Designing a nanobody against a PIN domain nuclease

How can a binder grip a surface where acidic and basic side chains lie among small nonpolar patches? Any polar group it covers gives up water and needs a partner in return. That is the problem posed by this site on a PIN domain nuclease from Rhodopirellula bahusiensis.

The target sequence is: MQVLCDTNILVRLANPGDPKHDLTLNALARLSKDGHKRVLVPQCLYEYHVVVTRPVQDNGLGLSGTRAIADIDQLIAINHLMDDEPGIFQKWKSTVGQFKVIGKQAHDARLVAAMDHHGLTCLLTFNDKHFKRFTHLRIVTPDDVVNGGLSGKEK

The starting nanobody is: QVQLVETGGGLVQAGGSLRLSCAASGRSLSDYDMAWFRQAPGTEREFVALIVWKGTTSYADSVKGRFVISRDNDKNMAYLQMNSLKSEDTAIYYCGAIDDDPYDDDSGYYSKIYWGQGTQVTVSS

Predicted complex (target, then binder):
Amino acid sequence: MQVLCDTNILVRLANPGDPKHDLTLNALARLSKDGHKRVLVPQCLYEYHVVVTRPVQDNGLGLSGTRAIADIDQLIAINHLMDDEPGIFQKWKSTVGQFKVIGKQAHDARLVAAMDHHGLTCLLTFNDKHFKRFTHLRIVTPDDVVNGGLSGKEK
Amino acid sequence: QVQLVETGGGLVQAGGSLRLSCAASGRSLSDYDMAWFRQAPGTEREFVALIVWKGTTSYADSVKGRFVISRDNDKNMAYLQMNSLKSEDTAIYYCGAIDDDPYDDDSGYYSKIYWGQGTQVTVSS
């Protein structure tokens, strides 16, 4: 199965000091062991760059732009990137209207629109609460994966 | 905002045990994943243990098999049971409440950690 990795998964890989770093590695190792494929979309890489280059005092990782681009190159090399395509904007517009999405939730709706466009049904994220309304998607957390892989998470 | 206070630190002989407590106020711990970190003089704060709100735990390699993290959401408490203590475990131990909900602030696409004031653990030989 193809599993989209949310930004908060990618950022934790970049920070060995993060309390969820090892949990994230173990979850990804379990997905690989079970034969699943890791997928990225450009939105998660744009957001990755923002977080990792943001100053540490502003809750970022303080990396240089040069290091952040090198990280992104590596992420693209080891994962399957599904690029932006025409039609994602219209799916996003429909999604925000249908689910009455407001504020920062519009970024989550954009991710959902990209998933729907590419036929992706499974999202790995730490922010599962933010995707509850999108019941056509399988939302899994790293702790779900380490405890049971993707089994039992069909809906 | 959630406020955290650590207790239970002290002086202990190598091989001994301590139990650290983290009392939360202002917010319910059921909204947070909880972690313990430690900092020895001249070092950066390092991860020790994590317990997610659903109960899954994770540990730094240096403490696996010796430390046990737990939580009691009804009492708004988190705990760190430290067994088989070594001199390298000497540090200030901090409790952290992890907010993975980006809608609560402008942290963007990353979580925020609220820290306690710390409690000193000293392991003597």

Nothing here is measured: structures are modelled, and each swap's effect is inferred from the predicted interface. Residues are numbered sequentially along each chain, without an antibody numbering scheme. Every swap is in the binder, and each mutant is built on and compared with the reference, the best design so far.

Could Tyr109Phe boost binding to the target? No, predicted binding stays about level, and the reference stands. In the binder's CDR3 loop, Tyr109 rests against target Glu47, Val50 and Val51. Phenylalanine keeps Glu47 and trades the valines for target His107, which suggests that the tyrosine hydroxyl contributes little.

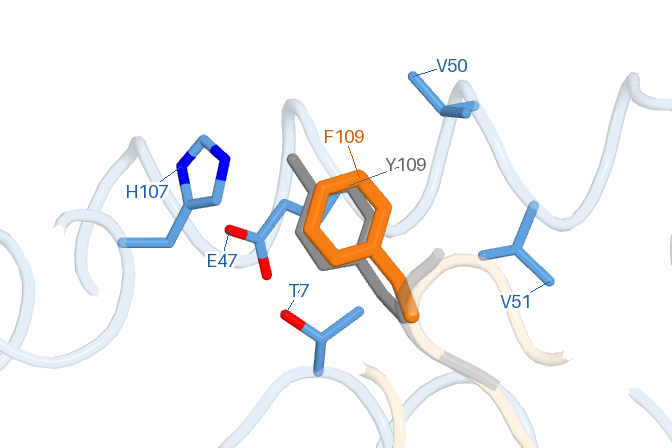
Tyr109Phe near target Glu47, Val50, Val51 and His107, with the old side chain gray, the new one orange and target residues blue. In every panel, a dashed line is a polar contact in that particular model; the description keeps to bonds found in a majority of the models.

Would you keep the Asp33Asn mutant or drop it? Drop it; predicted binding suffers badly. Asp33, in CDR1, lies against target Lys20 and forms a salt bridge with it. Asparagine is similar in shape but neutral, so the lost charge is the likely cause. The mutant yields no reliable model of the complex, leaving its contacts unknown.

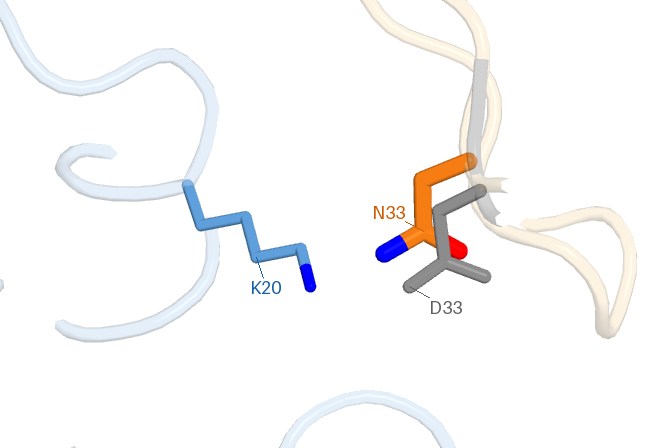
Asp33Asn beside target Lys20.

Is Asp101Tyr + Gly108Pro a gain-of-affinity pair? Yes, predicted affinity improves, and this mutant becomes the reference. At CDR3 position 101, a hydrogen bond to target His130 gives way to a ring lying against it. Gly108 only grazes target Arg54, whereas Pro108 hydrogen bonds to it through the backbone. Proline may also stiffen the loop, but the swaps arrive together, so neither can take the credit alone.

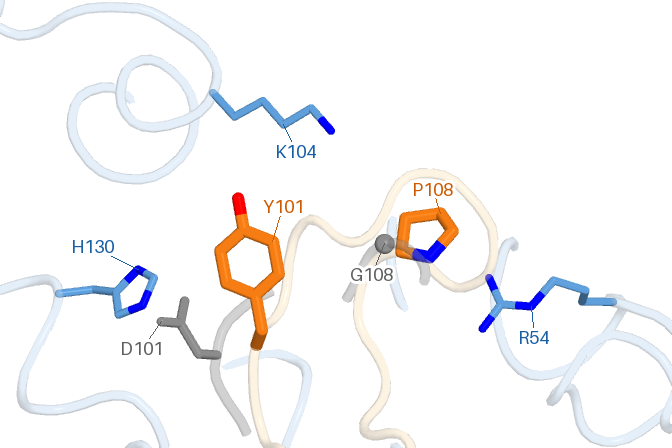
Asp101Tyr + Gly108Pro with target Arg54, Lys104 and His130.

Is it true that Tyr109Leu + Tyr110Lys would leave binding unaffected? No, it is predicted to drop sharply, and the pair is discarded. Leu109 still touches target Glu47 and Val51 but misses Val50. Tyr110, also in CDR3, covers target Val11, Arg12 and Val51 and hydrogen bonds to Asn15 and Asp18. Lysine retains only Val51 and turns to target Asn59 for a hydrogen bond. Removing both rings probably leaves this patch poorly filled, though the blame cannot be divided between them.

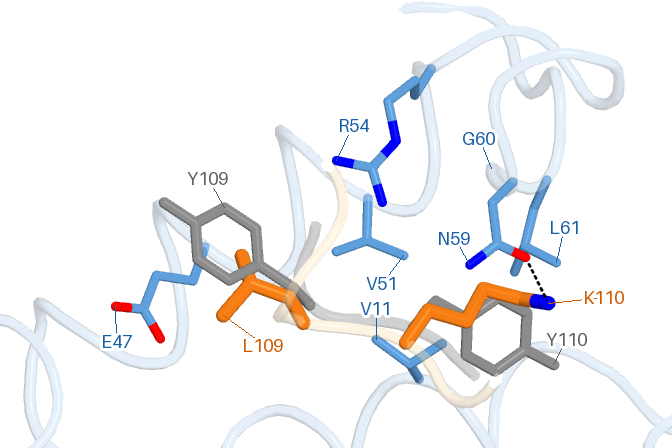
Tyr109Leu + Tyr110Lys near target Val11, Glu47, Val51 and Asn59.

Say we put Asp33Ser into the binder: gain, loss, or no real change? A large predicted loss, so Asp33 stays. Serine still hydrogen bonds to target Lys20, but the salt bridge is gone and several CDR3 contacts shift. Taken with the asparagine mutant, this suggests that the lysine needs a negative partner here, and that a neutral polar group is a poor substitute.

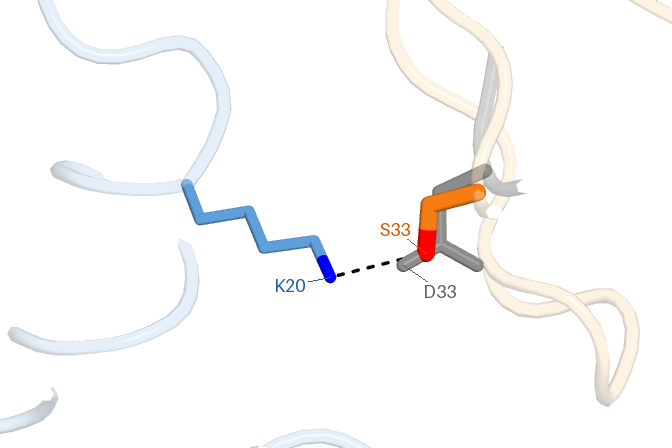
Asp33Ser beside target Lys20.

For Leu50Phe, which way does binding move, if at all? Steeply downward in the prediction, and the swap is rejected. Leu50, in CDR2, nestles against target Lys20, whose long hydrocarbon stem suits a nonpolar neighbor. A larger, rigid ring may crowd the lysine and disturb its salt bridges, but there is no trustworthy model of this complex to confirm that.

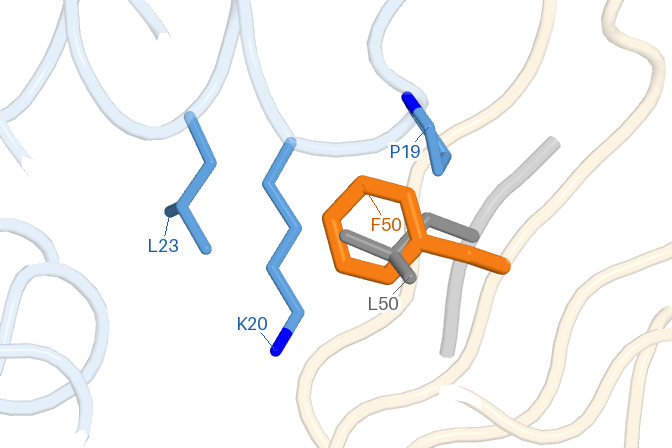
Leu50Phe near target Pro19, Lys20 and Leu23.

Could Tyr109His strengthen binding? No, it is predicted to weaken it, so the reference is unchanged. Tyrosine sits against target Glu47, Val50 and Val51, while histidine merely brushes Val51 and Arg54. Binder Asp105 also loses its salt bridge to target Lys104. Since phenylalanine is tolerated, the histidine ring is probably too small or too polar for this spot.

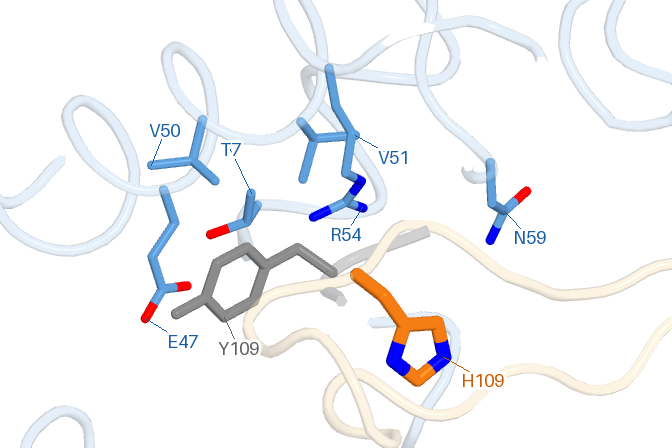
Tyr109His near target Glu47, Val50, Val51 and Arg54.

Would you keep or drop Tyr101Asp + Ser107Ala? Either way; predicted binding hardly shifts, and the reference stays. Back as aspartate, position 101 scarcely reaches target His130. Ala107, in CDR3, still touches target Asn59 but lacks the serine's hydrogen bonds to Arg54 and Asn59, while binder Pro108 settles against Arg54. This hints that the proline matters more than Tyr101 in the earlier gain, although the alanine clouds the comparison.

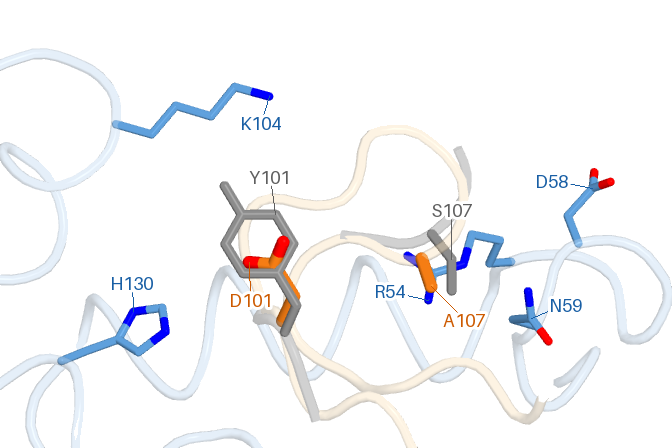
Tyr101Asp + Ser107Ala with target Arg54, Asn59 and His130.

Is Ser111Gly a gain-of-affinity swap? Yes, predicted affinity rises, making this the new reference. Glycine gives up the serine's hydrogen bond to target Arg12 and keeps the backbone bond to Asn59. Elsewhere in CDR3, Tyr101 picks up target Asn127, while Pro102 and Tyr103 shed some contacts. These changes do not explain the gain; perhaps glycine lets the loop adopt a less strained shape.

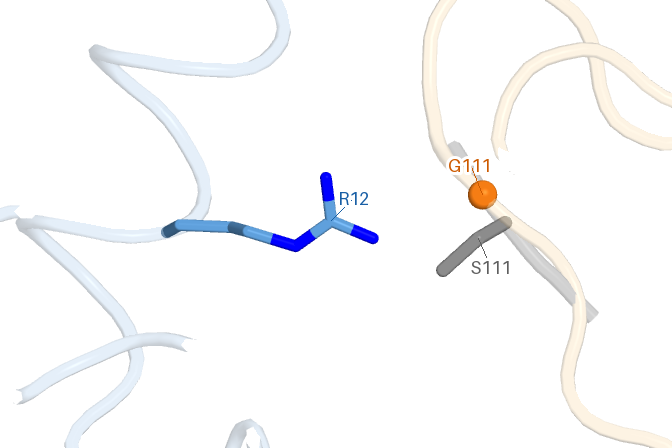
Ser111Gly beside target Arg12.

Is it true that Trp53Tyr would leave binding unaffected? No, it is predicted to rise, and this mutant takes over as the reference. In CDR2, tryptophan leans on target Lys129. Tyrosine keeps that contact and also lies against target Asp128 and hydrogen bonds to it. Next door, binder Lys54 gains a salt bridge to Asp128 and a hydrogen bond to target Thr141. A slimmer ring with a hydroxyl seems to suit this charged patch, and may give the lysine room to engage.

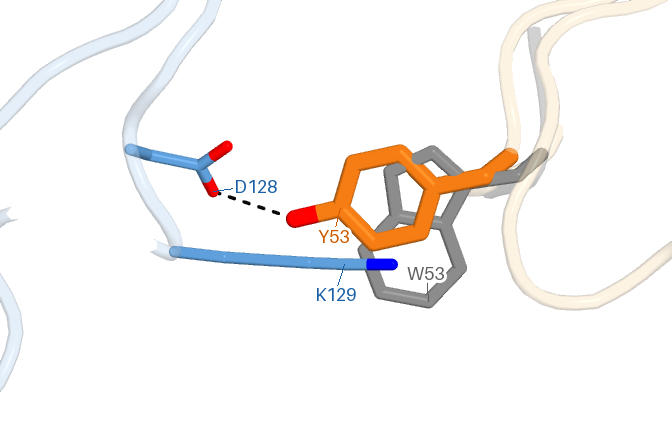
Trp53Tyr with target Asp128 and Lys129.

Say we introduce Tyr101Phe: gain, loss, or no real change? No real change is predicted, so Tyr101 remains. Both rings rest against target His130, and the hydroxyl appears to add little.

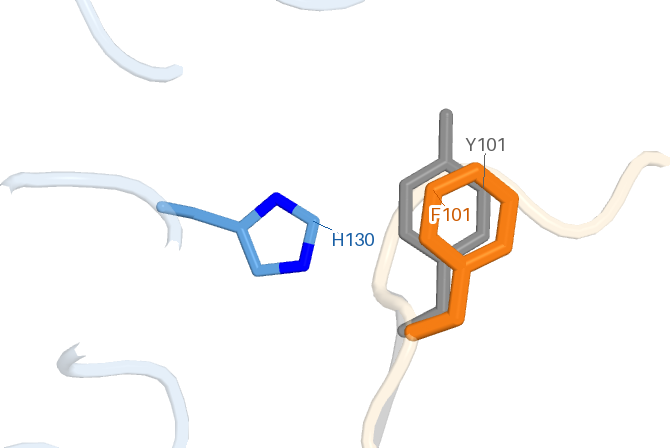
Tyr101Phe beside target His130.

For Tyr109Phe, now in a reference carrying Pro108 and Gly111, which way does binding move? In neither direction, by the prediction, and tyrosine is retained. This time phenylalanine holds target Glu47, Val50 and Val51 and adds His107. The same outcome in both backgrounds supports the idea that the six-membered ring does the work.

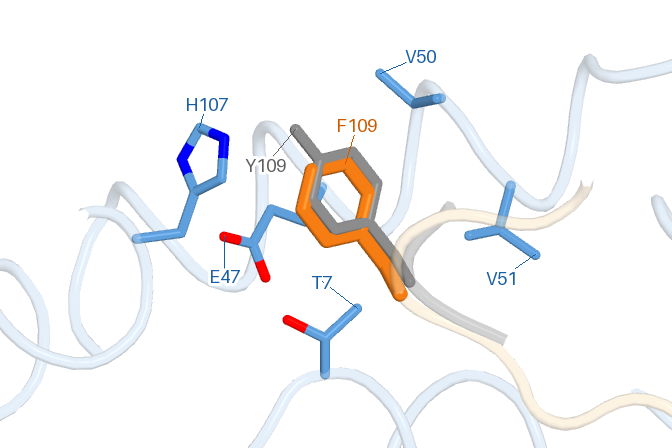
Tyr109Phe near target Glu47, Val50, Val51 and His107.

Could Tyr110Met improve binding? No, predicted binding falls, and the swap is set aside. Methionine keeps target Val11 and Val51 and reaches Leu61, but loses the Arg12 contact and the hydrogen bonds to Asn15 and Asp18. Binder Ser107 and Pro108 also lose their bonds to target Arg54, although binder Asp106 gains one through the backbone. Nonpolar contact alone seems insufficient where tyrosine serves both the valines and their polar neighbors.

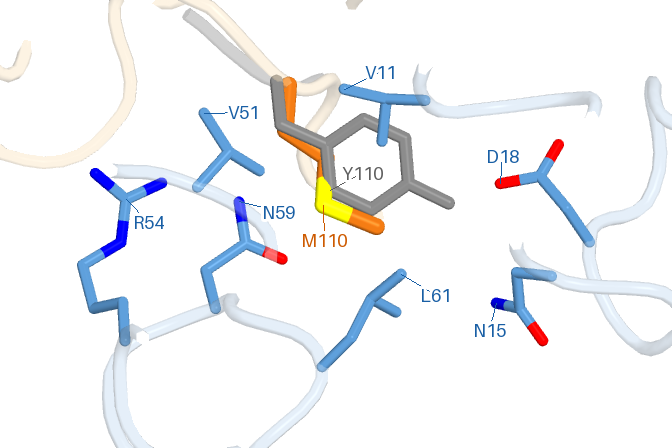
Tyr110Met near target Val11, Asn15, Asp18, Val51 and Leu61.

Would you keep or drop Lys112Arg? Either way; predicted binding is about the same, so the reference keeps its lysine. At this CDR3 position both side chains only skim target Asn59, and binder Tyr110 gains a contact with target Asp18. Exchanging one positive group for another at the fringe plausibly matters little.

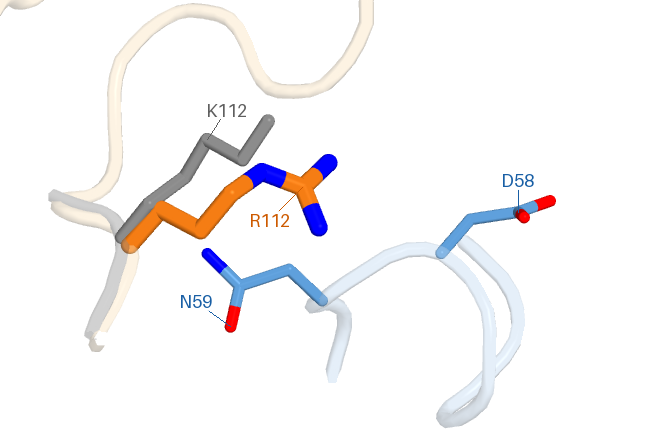
Lys112Arg near target Asp58 and Asn59.

Is Asp105Asn a gain-of-affinity swap? No, predicted affinity is essentially unchanged, and the swap is not carried forward. Asp105, in CDR3, forms a salt bridge with target Lys104, which asparagine hardly reaches. The same chemical change is very costly at position 33, so salt bridges evidently differ in value. This one may be more exposed to water, where charge pairing earns less.

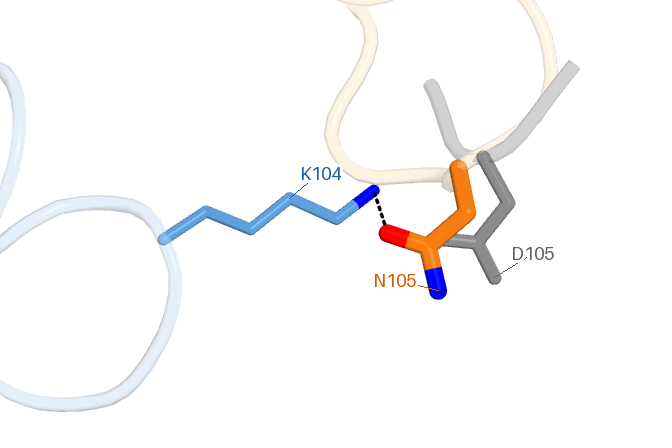
Asp105Asn beside target Lys104.

The best design overall carries Trp53Tyr + Asp101Tyr + Gly108Pro + Ser111Gly. It is predicted to bind far better than the starting nanobody, and its interface is modelled with confidence.

Its sequence is: QVQLVETGGGLVQAGGSLRLSCAASGRSLSDYDMAWFRQAPGTEREFVALIVYKGTTSYADSVKGRFVISRDNDKNMAYLQMNSLKSEDTAIYYCGAIDDYPYDDDSPYYGKIYWGQGTQVTVSS

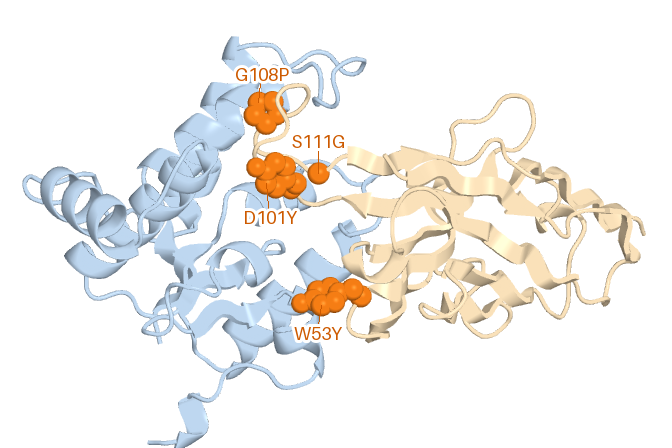
The whole final complex, with the target pale blue, the binder pale orange and side chains that differ from the start as orange spheres.

What does this target want from a binder? The predictions favor a close fit around target Lys20, with a negative charge at binder position 33 and leucine at 50. Binder Asp100 also pairs with target Lys20 and Arg12, while Phe37, Phe47, Ile98 and Ile113 surround target Pro19, though none of these is tested by a swap.

In CDR3, they favor tyrosine or phenylalanine at 109, against target Glu47 and the nearby valines, and tyrosine at 110, combining nonpolar contact with hydrogen bonds to target Asn15 and Asp18. Glycine is preferred to serine at 111, and proline at 108 belongs to a favorable pair with Tyr101. In CDR2, they favor Tyr53, with Lys54 joining it at target Asp128. Positions 101, 105, 107 and 112 appear tolerant of the swaps tried.

The changes to avoid, by these predictions, are neutralizing Asp33, putting a bulky ring at 50, using histidine at 109 or methionine at 110, and removing the aromatic rings at 109 and 110 together.